The starting design was a nanobody against the sulfur carrier protein ThiS from Natrialbaceae.

Target sequence: MEITVYGPLRAATGSKTVGLEFAGDTVADAIDAFADAYPRAEQYLYDDRGAIRASVRVTVDGERAELEAPISDDASLALMPAVQGGSREGERTGERACERSARSRV

Starting nanobody: QVQLQESGGGLVQPGGSLRLSCAASGFTFSSGRMSWVRQAPGEGREWVSSILVYRSNPYYADSVKGRFTIARDNVKNTLYLLMDSLKSDDTAVYYCARQGSSGELTSWGQGTQVTVSS

Predicted complex (target, then binder):
């Protein structure tokens, strides 16, 4: 599988594209395998609970894809963290309120 | 069909230890996320810990860091929660769950009761 990275992820990989193998079926599985290979990418991909951040955008073969969408091992994945820290990504969940709400709503 | 069965709960004194188990069937631990959540009397569910199966990378709520350990055994298809230094505030029904990539719980078991009382 070929993965194209954008923004701060390029510092984590040291290149625009990387090849990767993974044991899984979904876009999320491919992201998890990528983060295992490139640990410095974790801060841009995961929240403090290990969920993939809502701000991460992905395409598969040039088309926007959901995290749970199936992916083949010959697909081209693109990873785009939409924002870096301090964004309004938490507006719907609230940075501090999200932690309280998540505790109440789990 | 996906099934999760928790066990290992019980009554324990403060400072005691328990190991919770979650036997999984209908899927294998090759990828994805598993979580422990708990619900204390009169409260909503509280996230306790998650593990990213592919990376074996654990995550913990601040209230349990340093005291609880999440682990898995892919051969037995079982998730564990090792609980040390238990306090009365840890009294709850504990559930294991599959967690979706965005943090949502997609399936969970019946739960196992943990009671910490002197």
């Amino acid at each position: 599988m070929e993965i194209t990275v954008y923004g701060p992820l390029r510092a984590a990989t040291g290149s625009k594209t990387v090849g990767l193998e993974f044991a899984g079926d979904t876009v999320a599985d491919a992201i998890d395998a990528f983060a295992d290979a490139y640990p410095r990418a974790e801060q841009y991909l995961y929240d403090d609970r290990g969920a993939i951040r809502a701000s991460v955008r992905v395409t598969v073969d040039g088309e926007r894809a959901e995290l749970e969408a199936p992916i083949s091992d010959d697909a081209s994945l693109a990873l785009m963290p939409a924002v870096q820290g301090g964004s309004r990504e938490g507006e719907r969940t609230g940075e501090r309120a999200c932690e309280r709400s998540a505790r109440s709503r789990v | 069909q996906v099934q999760l069965q928790e066990s290992g709960g019980g009554l324990v004194q403060p400072g005691g230890s328990l190991r919770l188990s979650c036997a999984a069937s209908g899927f294998t631990f090759s990828s994805g996320r598993m979580s422990w959540v708990r619900q204390a009397p009169g409260e909503g569910r509280e996230w306790v810990s998650s593990i990213l199966v592919y990376r074996s990378n654990p995550y913990y709520a601040d209230s349990v860091k340093g005291r609880f350990t999440i682990a898995r055994d892919n051969v037995k298809n079982t998730l564990y929660l090792l609980m040390d230094s238990l306090k009365s505030d840890d009294t709850a029904v504990y559930y294991c769950a599959r967690q979706g990539s965005s943090g949502e719980l997609t399936s969970w078991g019946q739960g196992t009761q943990v009671t910490v009382s002197s």

Residues are numbered sequentially along each chain, not by an antibody scheme. All structures and outcomes came from structure prediction, and binding was never measured.

The nanobody sat on an acidic surface of helices and loops. In CDR1, Ser31 hydrogen-bonded to target Asp29, and Arg33 paired with target Asp32. In CDR2, Tyr54 and Arg55 lay along the target helix carrying Asp32 and Asp36. Binder Trp47, Leu52 and Tyr59 covered the target loop around Gly50, while Ser101 of CDR3 bonded to the backbone of target Ile52. This design was the first baseline.

## Position 33, tyrosine

The substitution p.Arg33Tyr caused a large predicted loss of binding. Arginine had formed a salt bridge with target Asp32 and a hydrogen bond to the backbone of target Gly50, whereas the mutant could not be placed with confidence. A rigid, neutral ring probably could not reproduce arginine's reach and bonding.

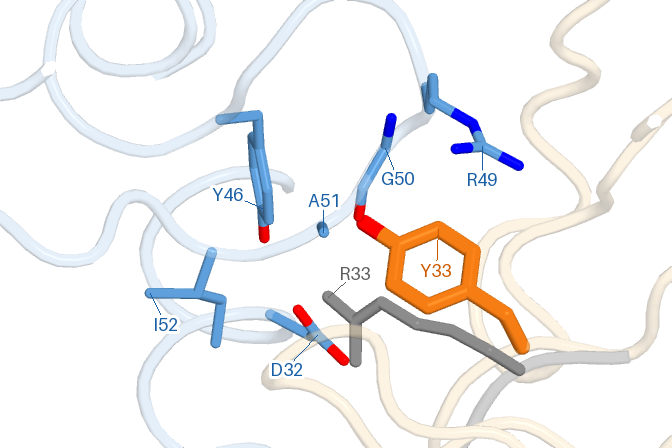
The substitution p.Arg33Tyr, laid onto the baseline pose, with the old side chain gray, the new one orange and target residues, including Asp32 and Gly50, blue. The close-ups each come from a single predicted structure, whose polar contacts are dashed; the text follows the consensus of the predictions, so the two can differ.

## Position 105, aspartate

Computed binding went down with p.Leu105Asp. This CDR3 leucine had no steady contact with the target, so lost contacts do not explain the mutant's uncertain pose. Adding negative charge to a binder facing an acidic surface may have contributed.

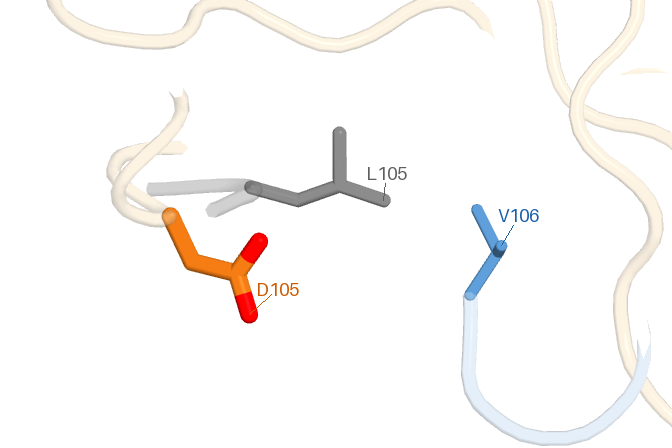
The substitution p.Leu105Asp, overlaid on the baseline pose, with target Val106.

## Position 101, phenylalanine

With p.Ser101Phe, predicted binding was about the same, and the baseline was retained. Phenylalanine kept the backbone hydrogen bond to target Ile52 and the contact with Leu67, but traded serine's hydrogen bonds to target Glu68 for packing against Ala28 and Glu68. The added packing may have offset the lost polar bonds.

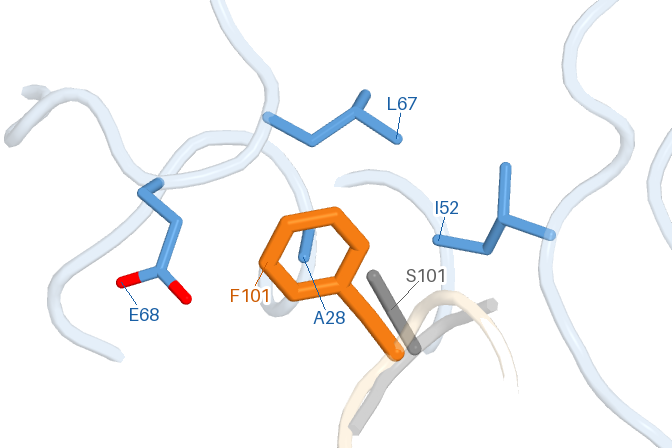
The substitution p.Ser101Phe among target Ala28, Ile52, Leu67 and Glu68.

## Position 59, leucine

The mutant p.Tyr59Leu gave a predicted gain and became the baseline. This CDR2 tyrosine had rested on target Arg49 and Gly50. In a shifted pose, leucine met target Glu42, Tyr46 and Gly50.

Binder Trp47 gained contact with target Gly50, and binder Tyr54 with target Gly24. Binder Leu52 moved from target Tyr46 and Gly50 to Asp32, and binder Ser101 lost its backbone bond to target Glu68. The smaller hydrophobic side chain seems to have let the whole interface settle differently.

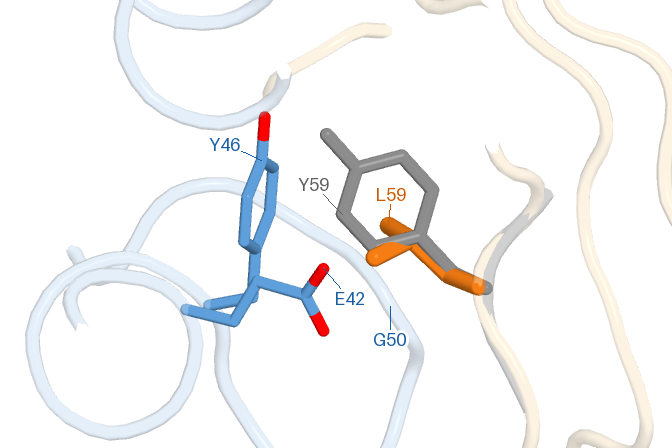
The substitution p.Tyr59Leu, with the old binder laid onto the new pose, beside target Glu42, Tyr46 and Gly50.

## Position 56, tyrosine

By the model, p.Ser56Tyr was far less likely to bind than the new baseline. This CDR2 serine had hydrogen-bonded to target Asp36 through both backbone and side chain, and no reliable pose emerged with tyrosine. Its hydroxyl, at the far end of a ring, probably could not make the same close pairing.

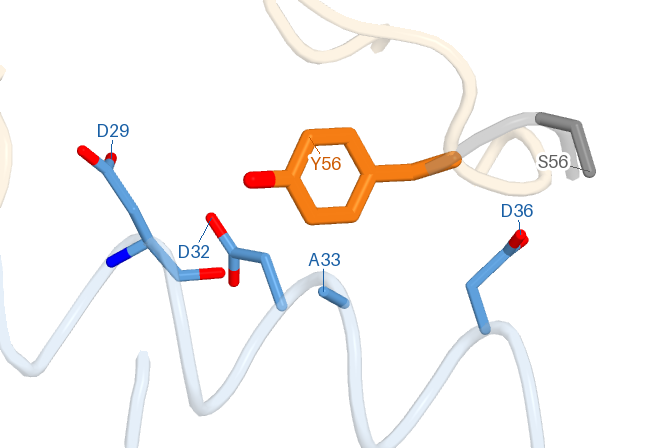
The substitution p.Ser56Tyr, overlaid on the baseline pose, with target Asp29, Asp32, Ala33 and Asp36.

## Position 53, proline

Computed binding went down sharply with p.Val53Pro. Valine had made no lasting target contact, yet the mutant had no dependable placement. Proline restricts the backbone and removes its amide hydrogen, so it may have distorted the CDR2 loop that presented binder Tyr54, Arg55 and Ser56.

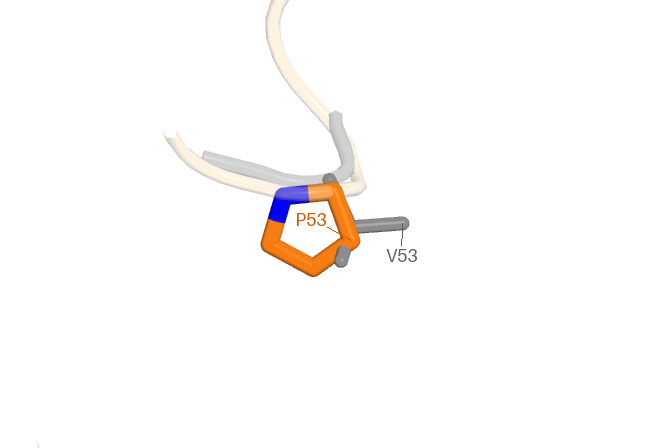
The substitution p.Val53Pro, overlaid on the baseline pose, with no target residue close enough to draw.

## Position 102, proline

A large predicted loss followed p.Ser102Pro. The backbone of this CDR3 serine had hydrogen-bonded to target Arg49, and with proline the pose became uncertain. The ring may have disrupted that bond or bent the loop away from the target.

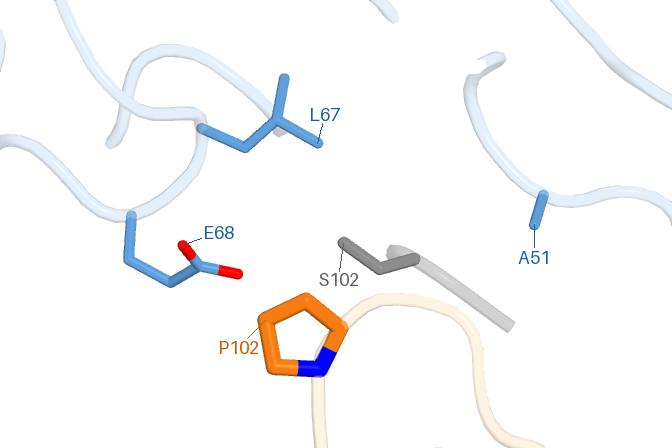
The substitution p.Ser102Pro, overlaid on the baseline pose, near target Ala51, Leu67 and Glu68.

## Position 57, isoleucine

The mutant p.Asn57Ile was much less likely to bind, by the model. Asparagine's backbone had bonded to target Asp36, while the mutant found no convincing fit. Isoleucine has the same backbone groups, so the cause may have been indirect, such as its branched side chain changing the CDR2 turn.

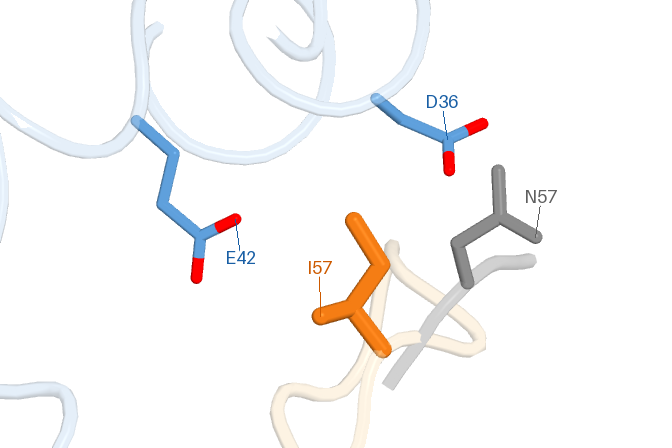
The substitution p.Asn57Ile beside target Asp36 and Glu42.

## Position 99, leucine

With p.Gln99Leu, computed binding went down steeply. This CDR3 glutamine had hydrogen-bonded to the backbone of target Arg49. Leucine is similar in size but has no polar group to make that bond, which may explain why the complex was no longer well defined.

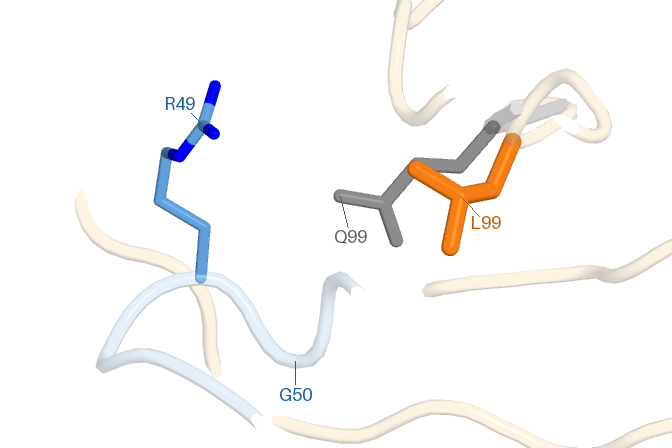
The substitution p.Gln99Leu, overlaid on the baseline pose, with target Arg49 and Gly50.

## Position 54, valine

The substitution p.Tyr54Val brought a large predicted loss. Tyrosine had spread across target Ala23, Gly24, Asp29 and Ala33, and the valine mutant lacked a trustworthy pose. Such small target residues offer a shallow surface suited to a broad ring, and valine was probably too short to cover it.

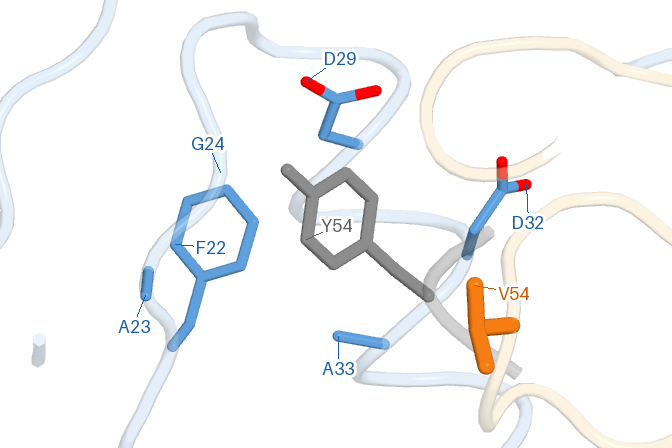
The substitution p.Tyr54Val, overlaid on the baseline pose, with target residues including Ala23, Gly24, Asp29 and Ala33.

## Position 56, aspartate

Computed binding went far down with p.Ser56Asp. Serine had bonded to target Asp36, whereas the mutant's position was unresolved. Aspartate normally cannot donate a side-chain hydrogen bond, and its charge probably repelled the target carboxylate.

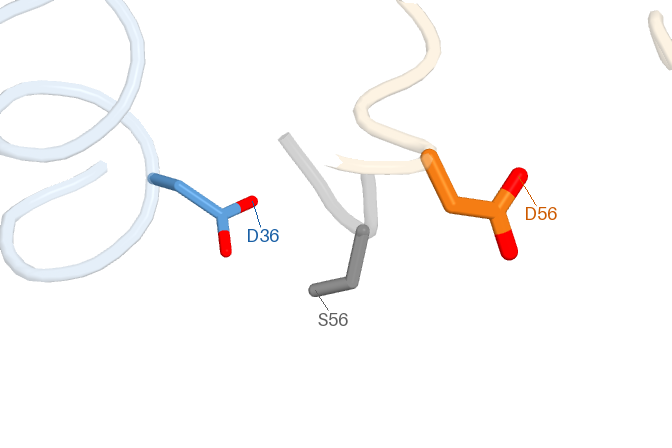
The substitution p.Ser56Asp, overlaid on the baseline pose, beside target Asp36.

## Position 32, serine

The substitution p.Gly32Ser produced a large predicted gain and joined p.Tyr59Leu in the baseline. Neither residue at this CDR1 position touched the target consistently. Elsewhere, binder Leu52 regained contact with target Tyr46, and binder Asn57 lost its backbone bond to target Asp36. These changes hardly explain the size of the gain. Serine is less flexible than glycine and may have steadied the loop beside binder Arg33.

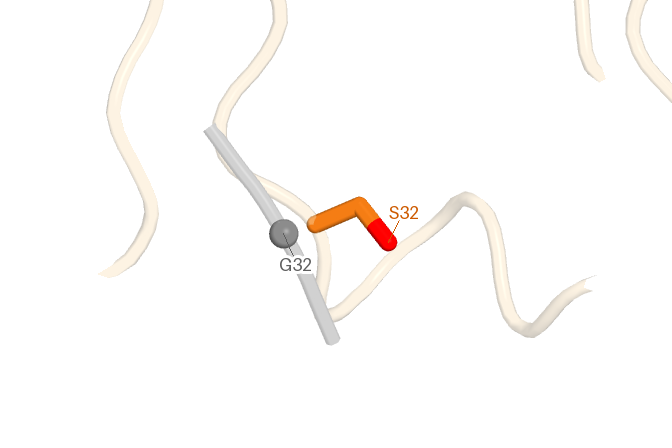
The substitution p.Gly32Ser, with no target residue near enough to draw.

## Position 33, tyrosine beside Ser32

On the updated baseline, p.Arg33Tyr again gave a large predicted loss. Arginine's only steady contact here was its hydrogen bond to the backbone of target Gly50, and tyrosine left the pose in doubt. This suggests that arginine's value went beyond its earlier salt bridge.

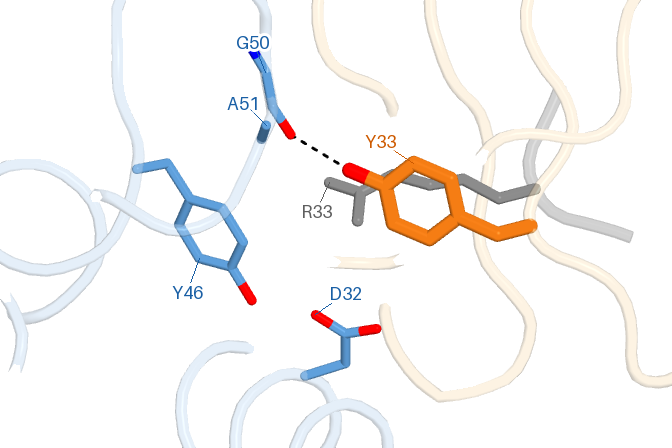
The substitution p.Arg33Tyr with target Asp32, Tyr46, Gly50 and Ala51.

## Position 56, histidine

The model made p.Ser56His far less likely to bind. No clear arrangement replaced serine's hydrogen bonds to target Asp36. Histidine can donate a hydrogen bond, but its ring probably did not suit the spacing.

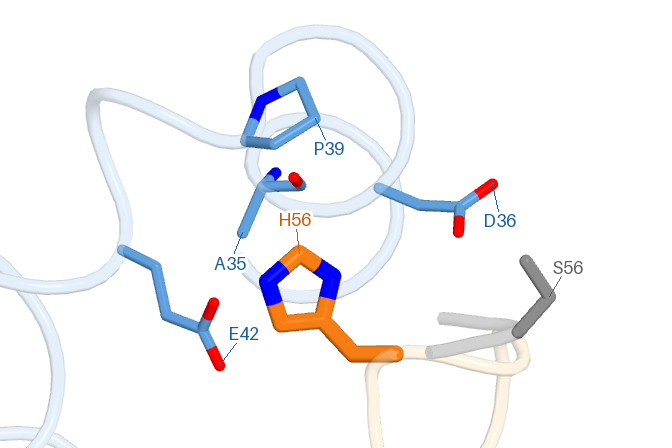
The substitution p.Ser56His near target Ala35, Asp36, Pro39 and Glu42.

## Position 56, lysine

Computed binding held roughly level with p.Ser56Lys, which was not carried forward. Lysine kept the backbone bond to target Asp36 and replaced serine's side-chain bond with packing and a salt bridge to the same residue. Binder Leu52 lost contact with target Asp32, and these changes apparently balanced out.

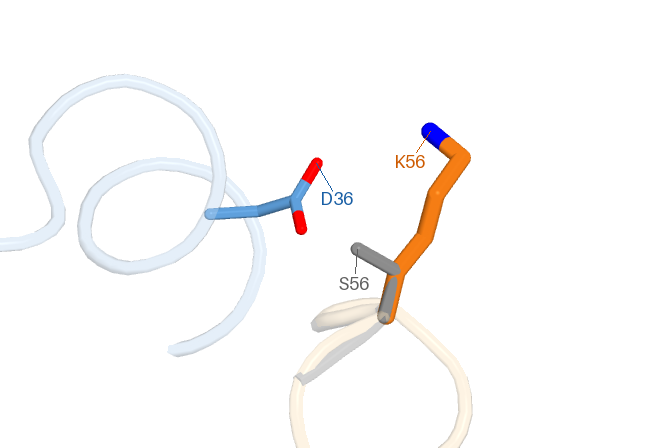
The substitution p.Ser56Lys, with the old binder laid onto the new pose, beside target Asp36.

## Position 56, arginine

For p.Ser56Arg, the predicted loss was large. Serine's bonds to target Asp36 gave way to a complex that could not be modelled reliably. Since lysine was tolerated, positive charge alone was evidently not enough. Arginine's broad, flat end group may have fitted less easily than lysine's small amine.

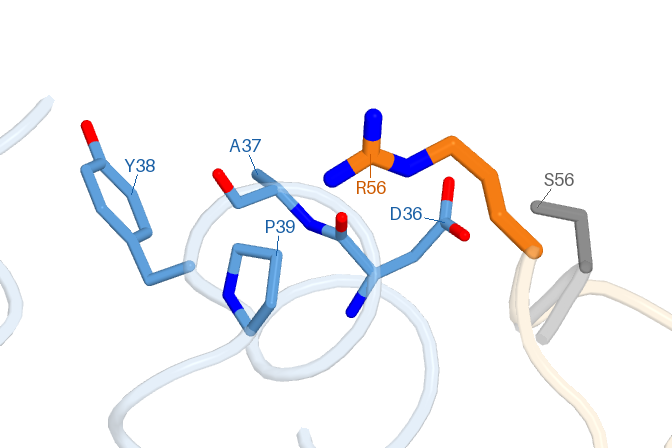
The substitution p.Ser56Arg, overlaid on the baseline pose, with target Asp36, Ala37, Tyr38 and Pro39.

## The resulting design

The best design carried p.Gly32Ser and p.Tyr59Leu. It showed a large predicted gain over the start, with a confidently modelled interface.

Final nanobody: QVQLQESGGGLVQPGGSLRLSCAASGFTFSSSRMSWVRQAPGEGREWVSSILVYRSNPLYADSVKGRFTIARDNVKNTLYLLMDSLKSDDTAVYYCARQGSSGELTSWGQGTQVTVSS

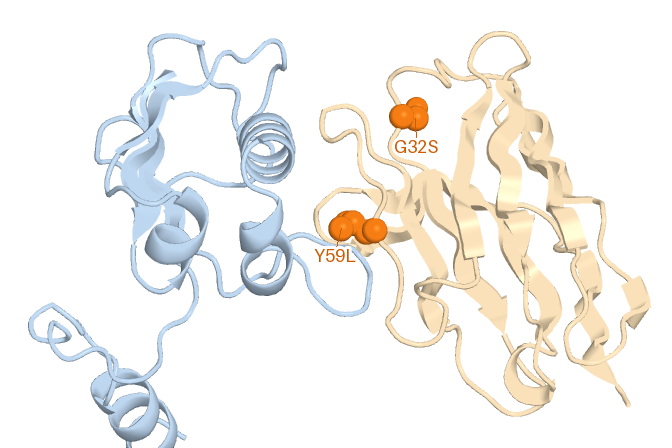
The whole final complex, with the target pale blue, the binder pale orange and the side chains from p.Gly32Ser and p.Tyr59Leu as orange spheres.

Along the target's acidic helix, the predictions favored a broad aromatic ring at binder position 54 and serine at 56 to bond with target Asp36, with lysine a tolerated alternative. Binder Arg55 also lay on this helix and paired with target Glu42, though it was never varied.

At the target's Arg49–Gly50 loop, they favored hydrogen bonds from the side chains of binder Arg33 and Gln99 and the backbone of Ser102. Leucine was preferred to tyrosine at binder position 59, alongside packing from the untested Trp47 and Leu52. Binder position 101 accepted serine or phenylalanine, both keeping the backbone bond to target Ile52. Away from direct contact, serine was preferred to glycine at binder position 32.

In the binder, the predictions argued against proline at 53 or 102, aspartate at 56 or 105, rings or arginine at 56, tyrosine at 33, valine at 54, isoleucine at 57 and leucine at 99.